# Mutating a minibinder against Pseudoclavibacter asparagine synthase

A lone tryptophan, set on a helix beside a short loop, is the landmark of this binding site on asparagine synthase from Pseudoclavibacter. All structures and binding effects described here were predicted by computation, and none was measured.

Target sequence, possibly one domain of the protein: MMFRWRRKSRTASTSQQTKPKKKTGLPPVIFPELSEAIDDGILLALRIVRLDVKNAIIKRTVGEKVPFAAADYRDAANASLDRVLKELRYSAERVAGVRDRARPGRSLSAHDYRHADIETLSFRERASQAVSERIEADREDEAYVDGLIERARADAWTEISAHIERELLDPWSKDSPRMQLPSSPEDDPERGERFDDLEKELRKLAREAKIQERRDAKQRERS

Starting minibinder, 64 residues: SKVLTLLEILSILRKIQETNGKIISVKAEEEGERIIIKAKTEKAIFTITEDYEGKTEISETKID

Predicted starting complex, target first:
């Protein structure tokens, strides 16, 4: 239960200095079109889950010859979601730590702040948090997790089909047709590449948010 | 490390190529408790169905 006047309540401050909230006509810093702007980040994060579940499906259906049942993959999907959320939280915490070392009022040497664009770091922290919060909310719906499993199933059979085609293109092969899968998700080099893609997207979102904030501030100055 | 084999399926597909021409595409999927493989040549689609107990059926559907 949330009431409008609770959003306006202030922290009780007995001996602490409260920073004055002086408005200069500036709106709060927000991610531009937050729900739409982070959609690409969410999609990239979920591609990591689809990869992990796809590998599990291939291993069980082809390697162990067990028919598909979505229930068999819910633990793998949730473990992968947990890993993605852990990495997103770690990314946000690391960025917040760098930003805090650069804040005014601390005895920071000059070489500390040369690594920080405080505004971009703040937007990057918020990008990681926004993706994480959306995934945490969505995963509470059992149909959401089952949907990821079904998409991973389609990915699995696409890969099996492609593997069979590749083996047929080599008419000289007498070897056993082998799909090589990583022994664990941590050993999959594609998984690392997908985490790298996610990091690049979060950095891009942060830079775009900073550019938009600068444009909005200039417009307010001219009016 | 797990190595997965598709030896039986590839053996069937190679026999189809020997007698029916080159396979130009393959789609594998699971339907119910069966693996279904559709292998396309210029003139026909071969459907290979294998259940998880290893029972295999092959059928041919002419394209024209």
């Amino acid at each position: 239960m949330m009431f409008r006047w609770r959003r306006k309540s202030r922290t009780a401050s007995t001996s602490q200095q409260t920073k004055p909230k002086k408005k200069t006509g500036l709106p709060p810093v927000i991610f531009p079109e937050l729900s739409e702007a982070i959609d690409d980040g969410i999609l990239l994060a979920l591609r990591i889950v689809r990869l992990d579940v796809k590998n599990a499906i291939i291993k069980r259906t082809v390697g162990e010859k067990v028919p598909f049942a979505a229930a068999d993959y819910r633990d793998a999907a949730n473990a992968s979601l947990d890993r993605v959320l852990k990495e997103l939280r770690y990314s946000a915490e690391r960025v917040a730590g760098v930003r805090d070392r650069a804040r005014p009022g601390r005895s920071l040497s000059a070489h500390d702040y040369r690594h920080a664009d405080i505004e971009t770091l703040s937007f990057r922290e918020r990008a990681s948090q926004a993706v994480s919060e959306r995934i945490e909310a969505d995963r509470e719906d059992e149909a959401y997790v089952d949907g990821l499993i079904e998409r991973a199933r389609a990915d699995a059979w696409t890969e099996i089909s492609a593997h069979i085609e590749r083996e047929l293109l080599d008419p000289w092969s007498k070897d056993s047709p082998r799909m090589q899968l990583p022994s664990s998700p941590e050993d999959d080099p594609e998984r690392g590449e997908r985490f790298d893609d996610l990091e690049k997207e979060l950095r891009k979102l942060a830079r775009e948010a900073k550019i938009q904030e600068r444009r909005d501030a200039k417009q307010r100055e001219r009016s | 490390s797990k190595v997965l084999t598709l030896l039986e399926i590839l053996s069937i597909l190679r026999k189809i190529q020997e007698t029916n021409g080159k396979i130009i595409s393959v789609k594998a999927e699971e339907e119910g408790e069966r693996i279904i493989i559709k292998a396309k040549t210029e003139k026909a689609i071969f459907t290979i169905t294998e259940d998880y107990e290893g029972k295999t059926e092959i059928s041919e559907t002419k394209i024209d």

In the starting model, target Trp157 lay against binder Ala28, Glu30 and Ile35. Farther along the same target helix, Ile164 and Leu168 offered a hydrophobic surface to the binder's first helix and first strand, while binder Tyr52 rested on the target loop from Lys65 to Pro67. Each variant was built on the running best, initially this design, and compared with it.

1. L10N+E30L was predicted to weaken binding greatly. Binder Leu10, in the first helix, had touched target Glu167, Leu168 and Pro177. Glu30, in the first strand, had lain against target Trp157, paired with Arg153 and hydrogen-bonded to the Phe68 backbone. The variant could not be placed reliably. Losing either the hydrophobic packing or the charge pair could have been responsible.

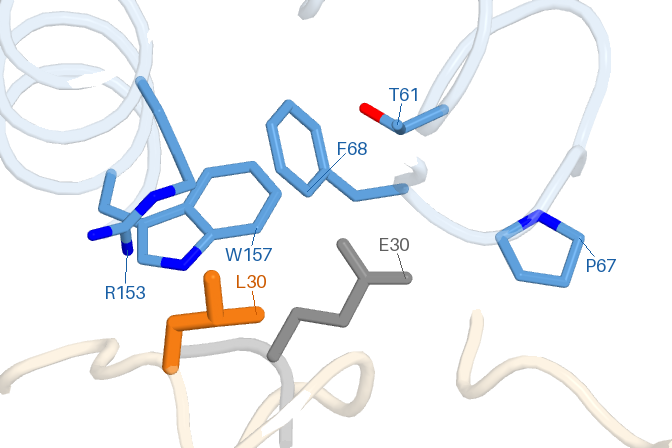
E30L, with the old side chain in gray, the new one in orange, and target residues including Phe68, Arg153 and Trp157 in blue. The close-ups each come from a single predicted structure, whose polar contacts are dashed; some don't hold up in repeat predictions, and the text doesn't count them.

2. On a quick pass, V3P+Y52F seemed to help predicted binding. Both are binder loop positions. Val3 had touched target Arg178, whereas Pro3 lay against Lys65. Phe52 kept the tyrosine's contacts with target Lys65, Val66 and Pro67 and added Thr61. Proline may have stiffened the N-terminus, or removing the hydroxyl may have let the ring settle better. The pair became the running best.

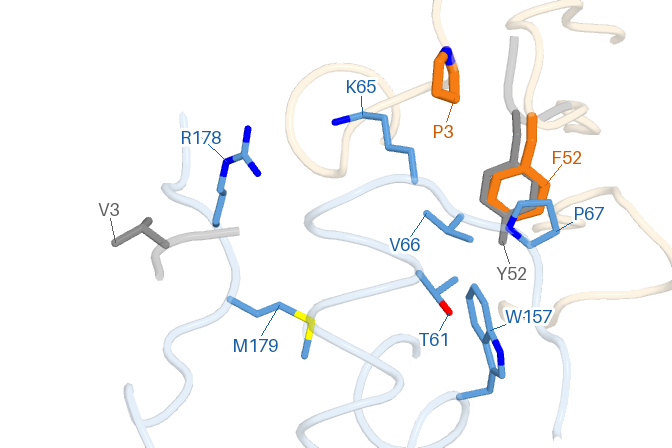
V3P+Y52F, with target Thr61, Lys65, Val66, Pro67 and Arg178.

3. L13F+I23F versus the running best: weaker in the prediction. Binder Leu13 in the helix and Ile23 in the following loop both touched target Leu168, as did their replacements. The binder shifted, gaining some contacts but losing the hydrogen bond from its Val26 backbone to target Glu165. Two rings may have been too bulky around one leucine, and neither was kept.

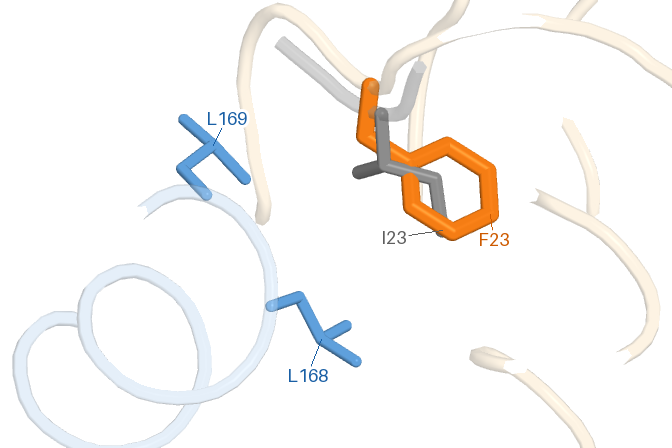
I23F beside target Leu168 and Leu169, with the old binder superposed on the new pose.

4. There was reason to expect that K27R+E30R made binding much weaker. In the binder's first strand, Lys27 had only grazed target Ser161, while Glu30 had formed a salt bridge with Arg153. No dependable complex emerged. An arginine at position 30 would face another positive charge, which seemed the likelier cause, although the mutations were not tested separately.

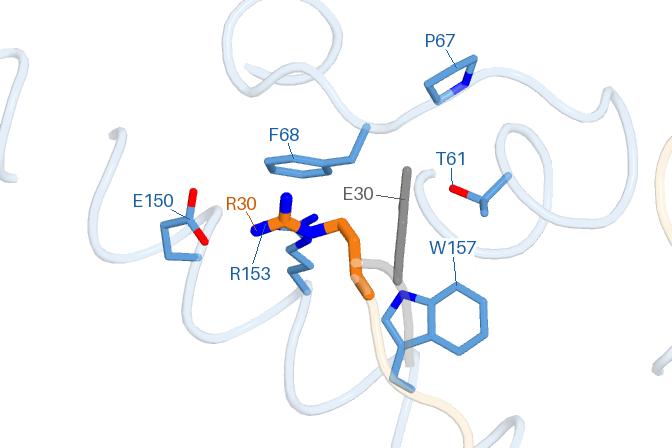
E30R superposed on the earlier pose, near target Phe68, Glu150, Arg153 and Trp157.

5. Binding-wise, the I12L+K15L variant was predicted to be improved. Neither binder helix position had made a steady contact before. With the pose shifted, Leu12 met target Phe195, Leu198 and Leu202, and Leu15 met Glu199, Leu202 and Arg203. The binder's N-terminus also gained hydrogen bonds to target Asp188 and Arg194. The leucines apparently supplied a nonpolar face for this second target helix, and both were carried forward.

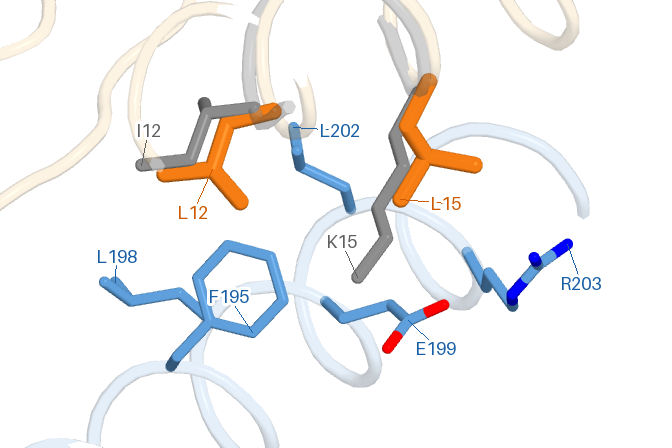
I12L+K15L with target Phe195, Leu198, Glu199, Leu202 and Arg203, the old binder superposed on the new pose.

6. L10I+E30D improved computed binding. Binder Ile10 stayed on target Ile164 and Glu167 but let go of Leu168. At position 30, glutamate had by now lost its salt bridge to target Arg153. Aspartate restored it and hydrogen-bonded to Trp157, giving up Phe68. Binder Glu50 also paired with target Arg194. The shorter acid may have suited this pose, but the credit could not be divided. This became the running best.

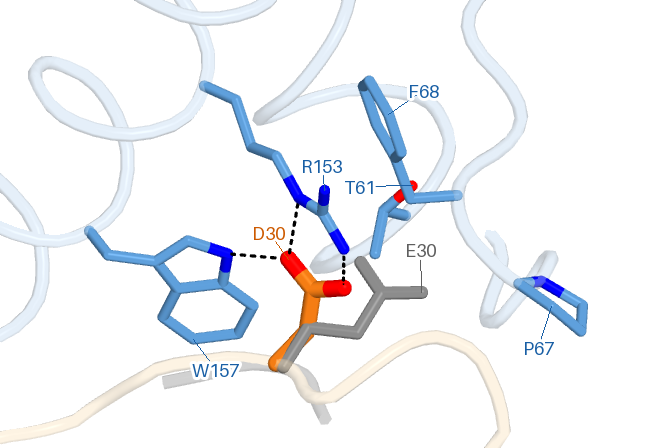
E30D among target Phe68, Arg153 and Trp157.

7. At first pass, T19Q+D30E seemed neutral for predicted binding. Binder Gln19, late in the helix, added target Arg203 to the contact threonine had made with Ala206. Glu30 reached the target's Phe68 backbone again but lost the Arg153 salt bridge and the Trp157 hydrogen bond. Gains and losses may have cancelled, and the running best stood.

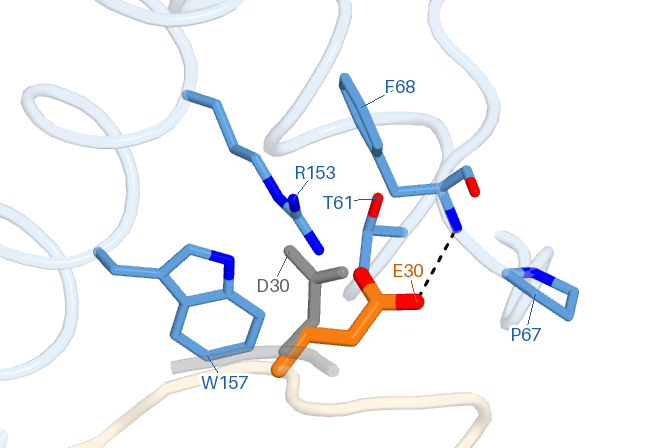
D30E with target Pro67, Phe68, Arg153 and Trp157.

8. E33K+K55N against the running best: far weaker, as modelled. Neither binder Glu33, in a loop, nor Lys55, in the fourth strand, had steadily touched the target. Lys33 made a backbone hydrogen bond to target Trp157, but the binder moved, and its N-terminus lost contacts with target Asp188, Glu190 and Arg194. The old contacts did not explain that movement.

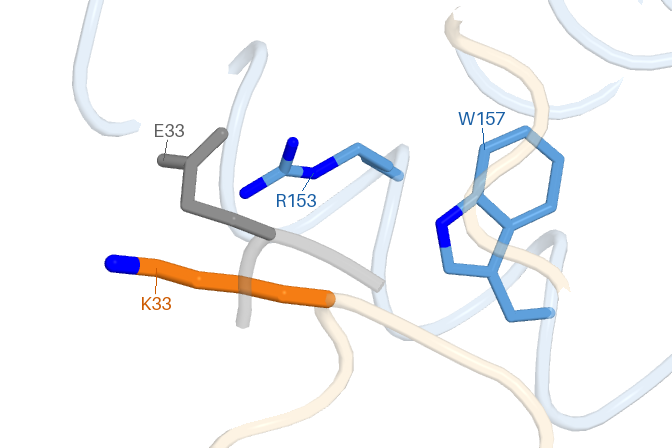
E33K near target Arg153 and Trp157, with the old binder superposed on the new pose.

9. K2E+E33K could be expected to make binding much weaker. Binder Lys2 had hydrogen-bonded through its backbone to target Asp188 and Arg194, while Glu33 had no regular partner. With both charges reversed, the model found no convincing placement. Glu2 might have been repelled by Asp188, but E33K had now appeared in two large losses and was also suspect.

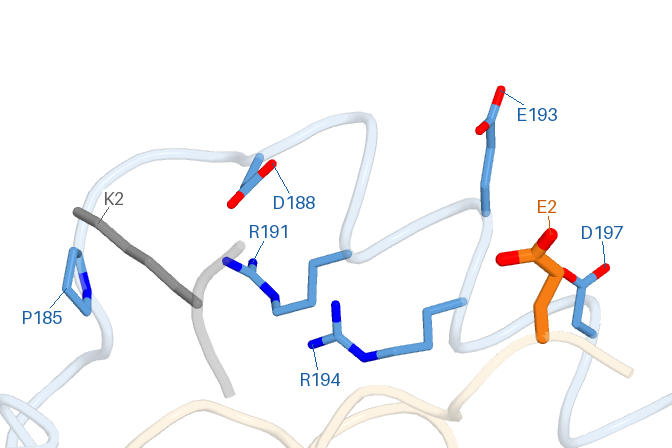
K2E superposed on the earlier pose, near target Asp188, Arg191, Glu193 and Arg194.

10. In predicted binding, the E33K+E50Q variant was severely impaired. Binder Glu50, in the third strand, had formed a salt bridge with target Arg194, which neutral glutamine cannot do. The complex was too uncertain for new contacts to be read. The recurring E33K suggested that this binder loop's charge or conformation mattered even without direct contact.

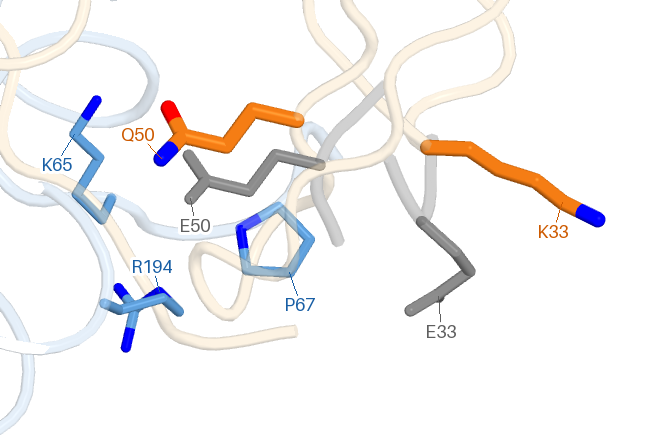
E33K+E50Q superposed on the earlier pose, with target Lys65, Pro67 and Arg194.

11. G32Y+F52S sharply weakened modelled binding. Binder Phe52 had covered target Thr61, Lys65, Val66 and Pro67, and Gly32 had just brushed Pro67, Phe68 and Arg153. The pose shifted, and neither new residue held a contact. Serine was probably too small and polar to replace the ring, though tyrosine may also have distorted a loop that relied on glycine's flexibility.

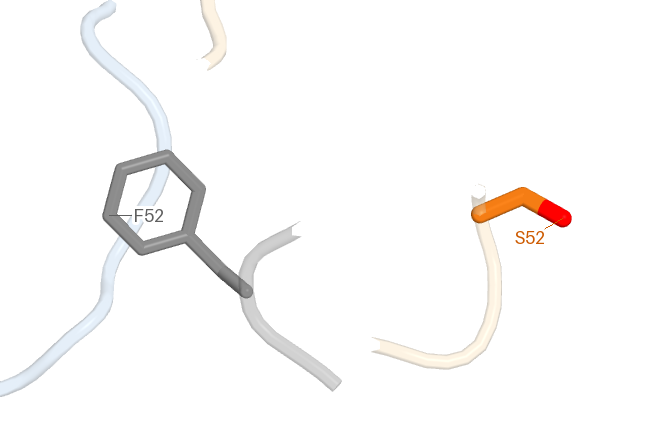
F52S, with the old binder superposed on the new pose and no target residue near enough to draw.

12. On a quick look, S11A+D30E seemed to hurt predicted binding. Binder Ala11, in the helix, kept serine's contact with target Phe195 and added Pro177. Glu30 retained the bridge to target Arg153 but hydrogen-bonded to the Phe68 backbone instead of Trp157. Elsewhere, binder Lys2, Leu4 and Leu15 lost target Asp188, Phe195 and Arg203, respectively. D30E had been tolerated in variant 7, so S11A or the combination seemed the likelier cause.

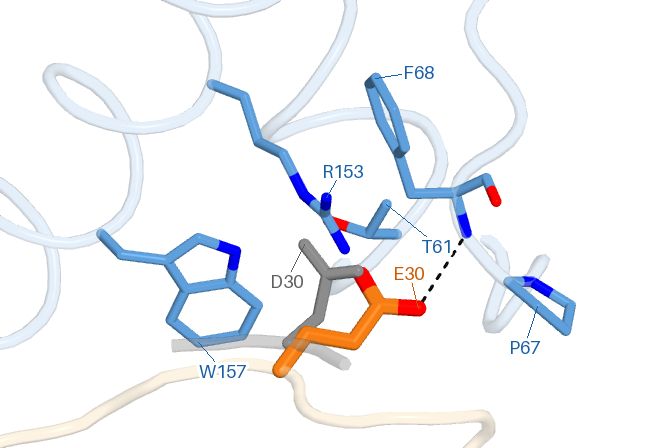
D30E beside target Thr61, Phe68, Arg153 and Trp157.

13. L4M+E8K versus the running best: much weaker by computation. Binder Leu4, in the N-terminal loop, and Glu8, in the helix, had both touched target Phe195, and Glu8 had paired with Arg191. Met4 lay against target Asp188 instead, while Lys8 came close to Arg194, and contacts at the binder's N-terminal tip were lost. Replacing an acid with a base beside these arginines was plausibly costly, though methionine may have contributed.

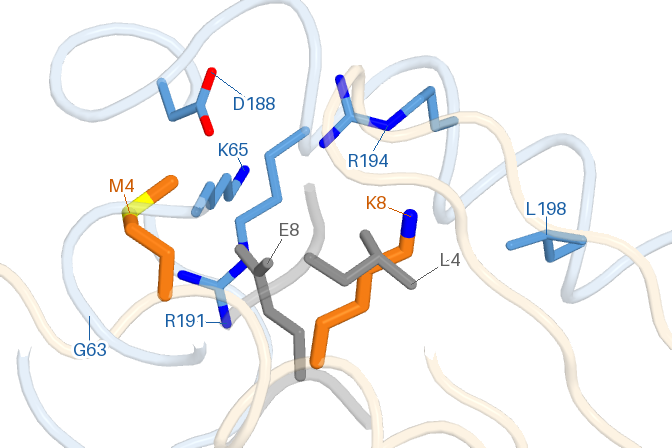
L4M+E8K with target Lys65, Asp188, Arg191 and Arg194, the old binder superposed on the new pose.

14. There was reason to expect much weaker binding from L15K+E33Y. Binder Leu15 had rested on target Glu199, Leu202 and Arg203, and the variant gave no trustworthy pose. Restoring lysine would reduce the nonpolar surface and put a positive charge near Arg203. Earlier designs had docked with Lys15, however, so replacing binder Glu33 may have mattered as much or more.

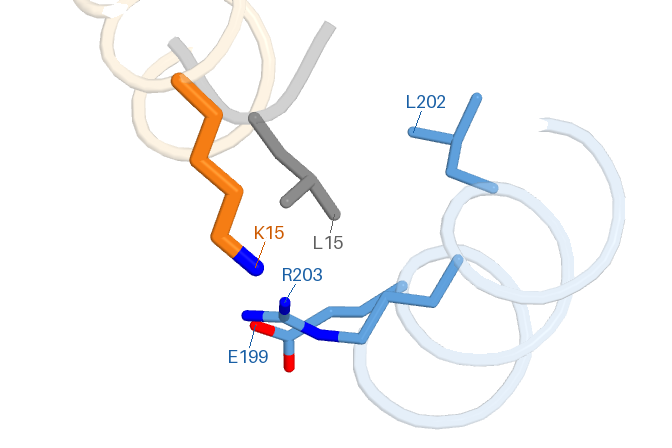
L15K superposed on the earlier pose, facing target Glu199, Leu202 and Arg203.

15. Binding-wise, the K2Q+E50Q variant was essentially unchanged in the prediction. Binder Gln2 kept the hydrogen bonds to target Asp188 and Arg194, understandably, since they came from its backbone. Gln50 lost the salt bridge to Arg194 at no evident net cost. That bridge therefore looked dispensable, which pointed further toward E33K in variant 10. The running best was retained.

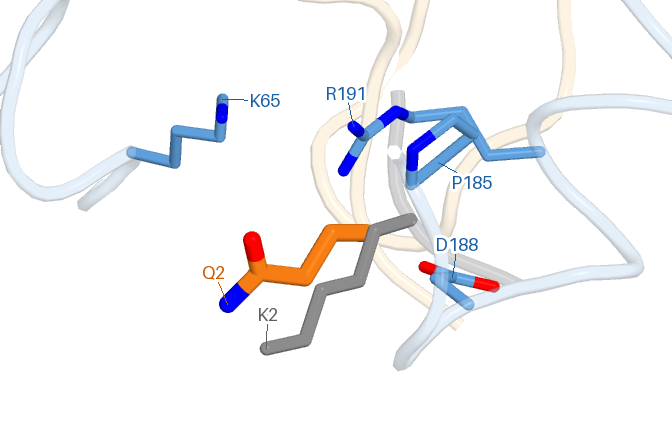
K2Q near target Lys65, Pro185, Asp188 and Arg191.

16. K27L+E33Y was computed to weaken binding greatly. Binder Lys27 had only skimmed target Ser161, and Glu33 had held no steady contact, yet the variant could not be docked with confidence. Direct contacts offered no explanation. Every replacement of Glu33 so far had accompanied a large loss, although always alongside another mutation.

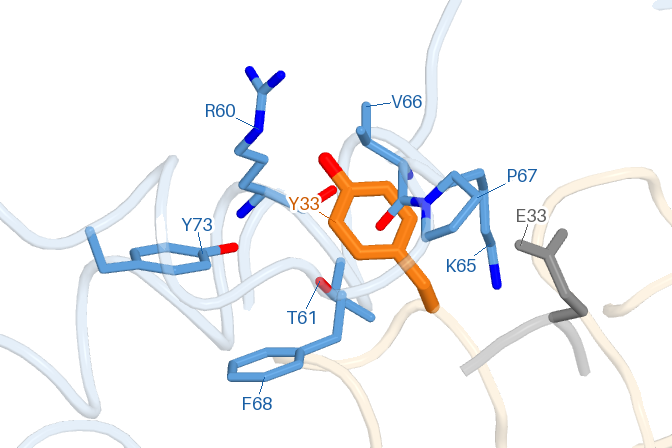
E33Y superposed on the earlier pose, near target Lys65, Val66, Pro67 and Phe68.

17. At first pass, I10W+V26Y seemed to hurt predicted binding badly. Binder Ile10 and Val26 had converged on target Ile164 from helix and strand. Ile10 had also touched target Glu167, and the Val26 backbone had hydrogen-bonded to Glu165. No reliable arrangement remained. Two large aromatics probably overfilled a space suited to compact aliphatic side chains, though either alone might have done so.

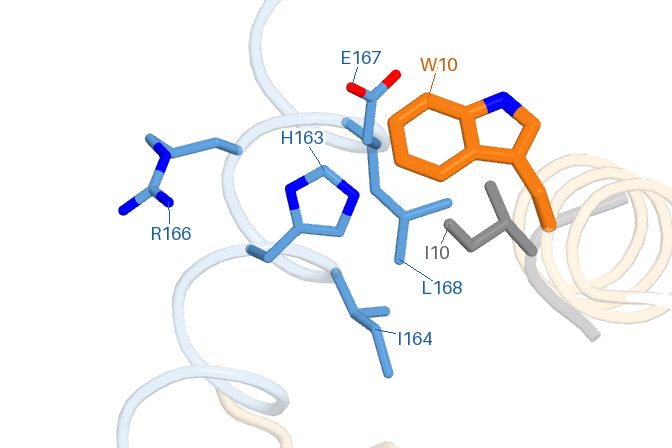
I10W superposed on the earlier pose, against target His163, Ile164, Glu167 and Leu168.

18. L6F+E8K compared with the running best: predicted to be far weaker. In the binder helix, Leu6 had touched target Ile160 and Ile164, but Phe6 kept only Ile164. Lys8 lost glutamate's hold on target Arg191 and Phe195 and merely grazed Leu198. The binder shifted and shed N-terminal contacts. A second large loss with E8K supported a charge mismatch, without clearing the bulkier Phe6.

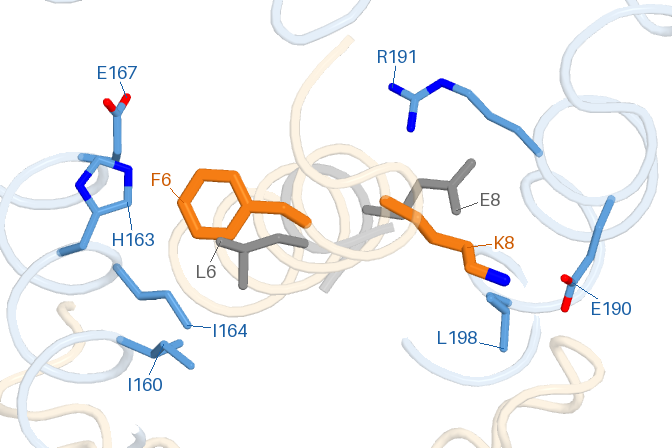
L6F+E8K with target Ile160, Ile164, Arg191 and Leu198.

The overall best was variant 6, carrying V3P+L10I+I12L+K15L+E30D+Y52F. Its interface was modelled with confidence, and its predicted binding was far better than that of the starting design.

Final sequence: SKPLTLLEIISLLRLIQETNGKIISVKAEDEGERIIIKAKTEKAIFTITEDFEGKTEISETKID

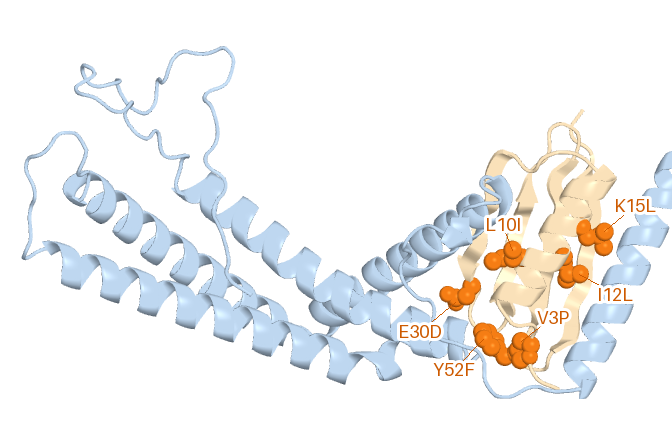
The whole final complex, with the target in pale blue, the binder in pale orange and the side chains that differ from the start as orange spheres.

The predictions favored a binder that engaged two target helices with modestly sized hydrophobic side chains. Binder Leu6, Ile10, Leu13, Ile23 and Val26 covered the target's Ile160, Ile164 and Leu168, while leucines at binder positions 12 and 15 faced the stretch from Phe195 to Arg203. The target loop around Lys65 was well served by phenylalanine at binder position 52 together with proline at 3.

Around this core, the predictions favored acids opposite target arginines: Glu8 facing Arg191, and Asp30 beside Arg153 and Trp157, where glutamate could also serve. Binder positions 2, 26 and 28 contributed backbone hydrogen bonds, and glutamine was tolerated at 2 and 50. The models argued against positive charge at 8 or 30, large aromatics around target Ile164 and Leu168, a small polar residue at 52, and replacing Glu33 with lysine or tyrosine despite its lack of steady contact. Because all mutations came in pairs, each single-position preference remained an inference.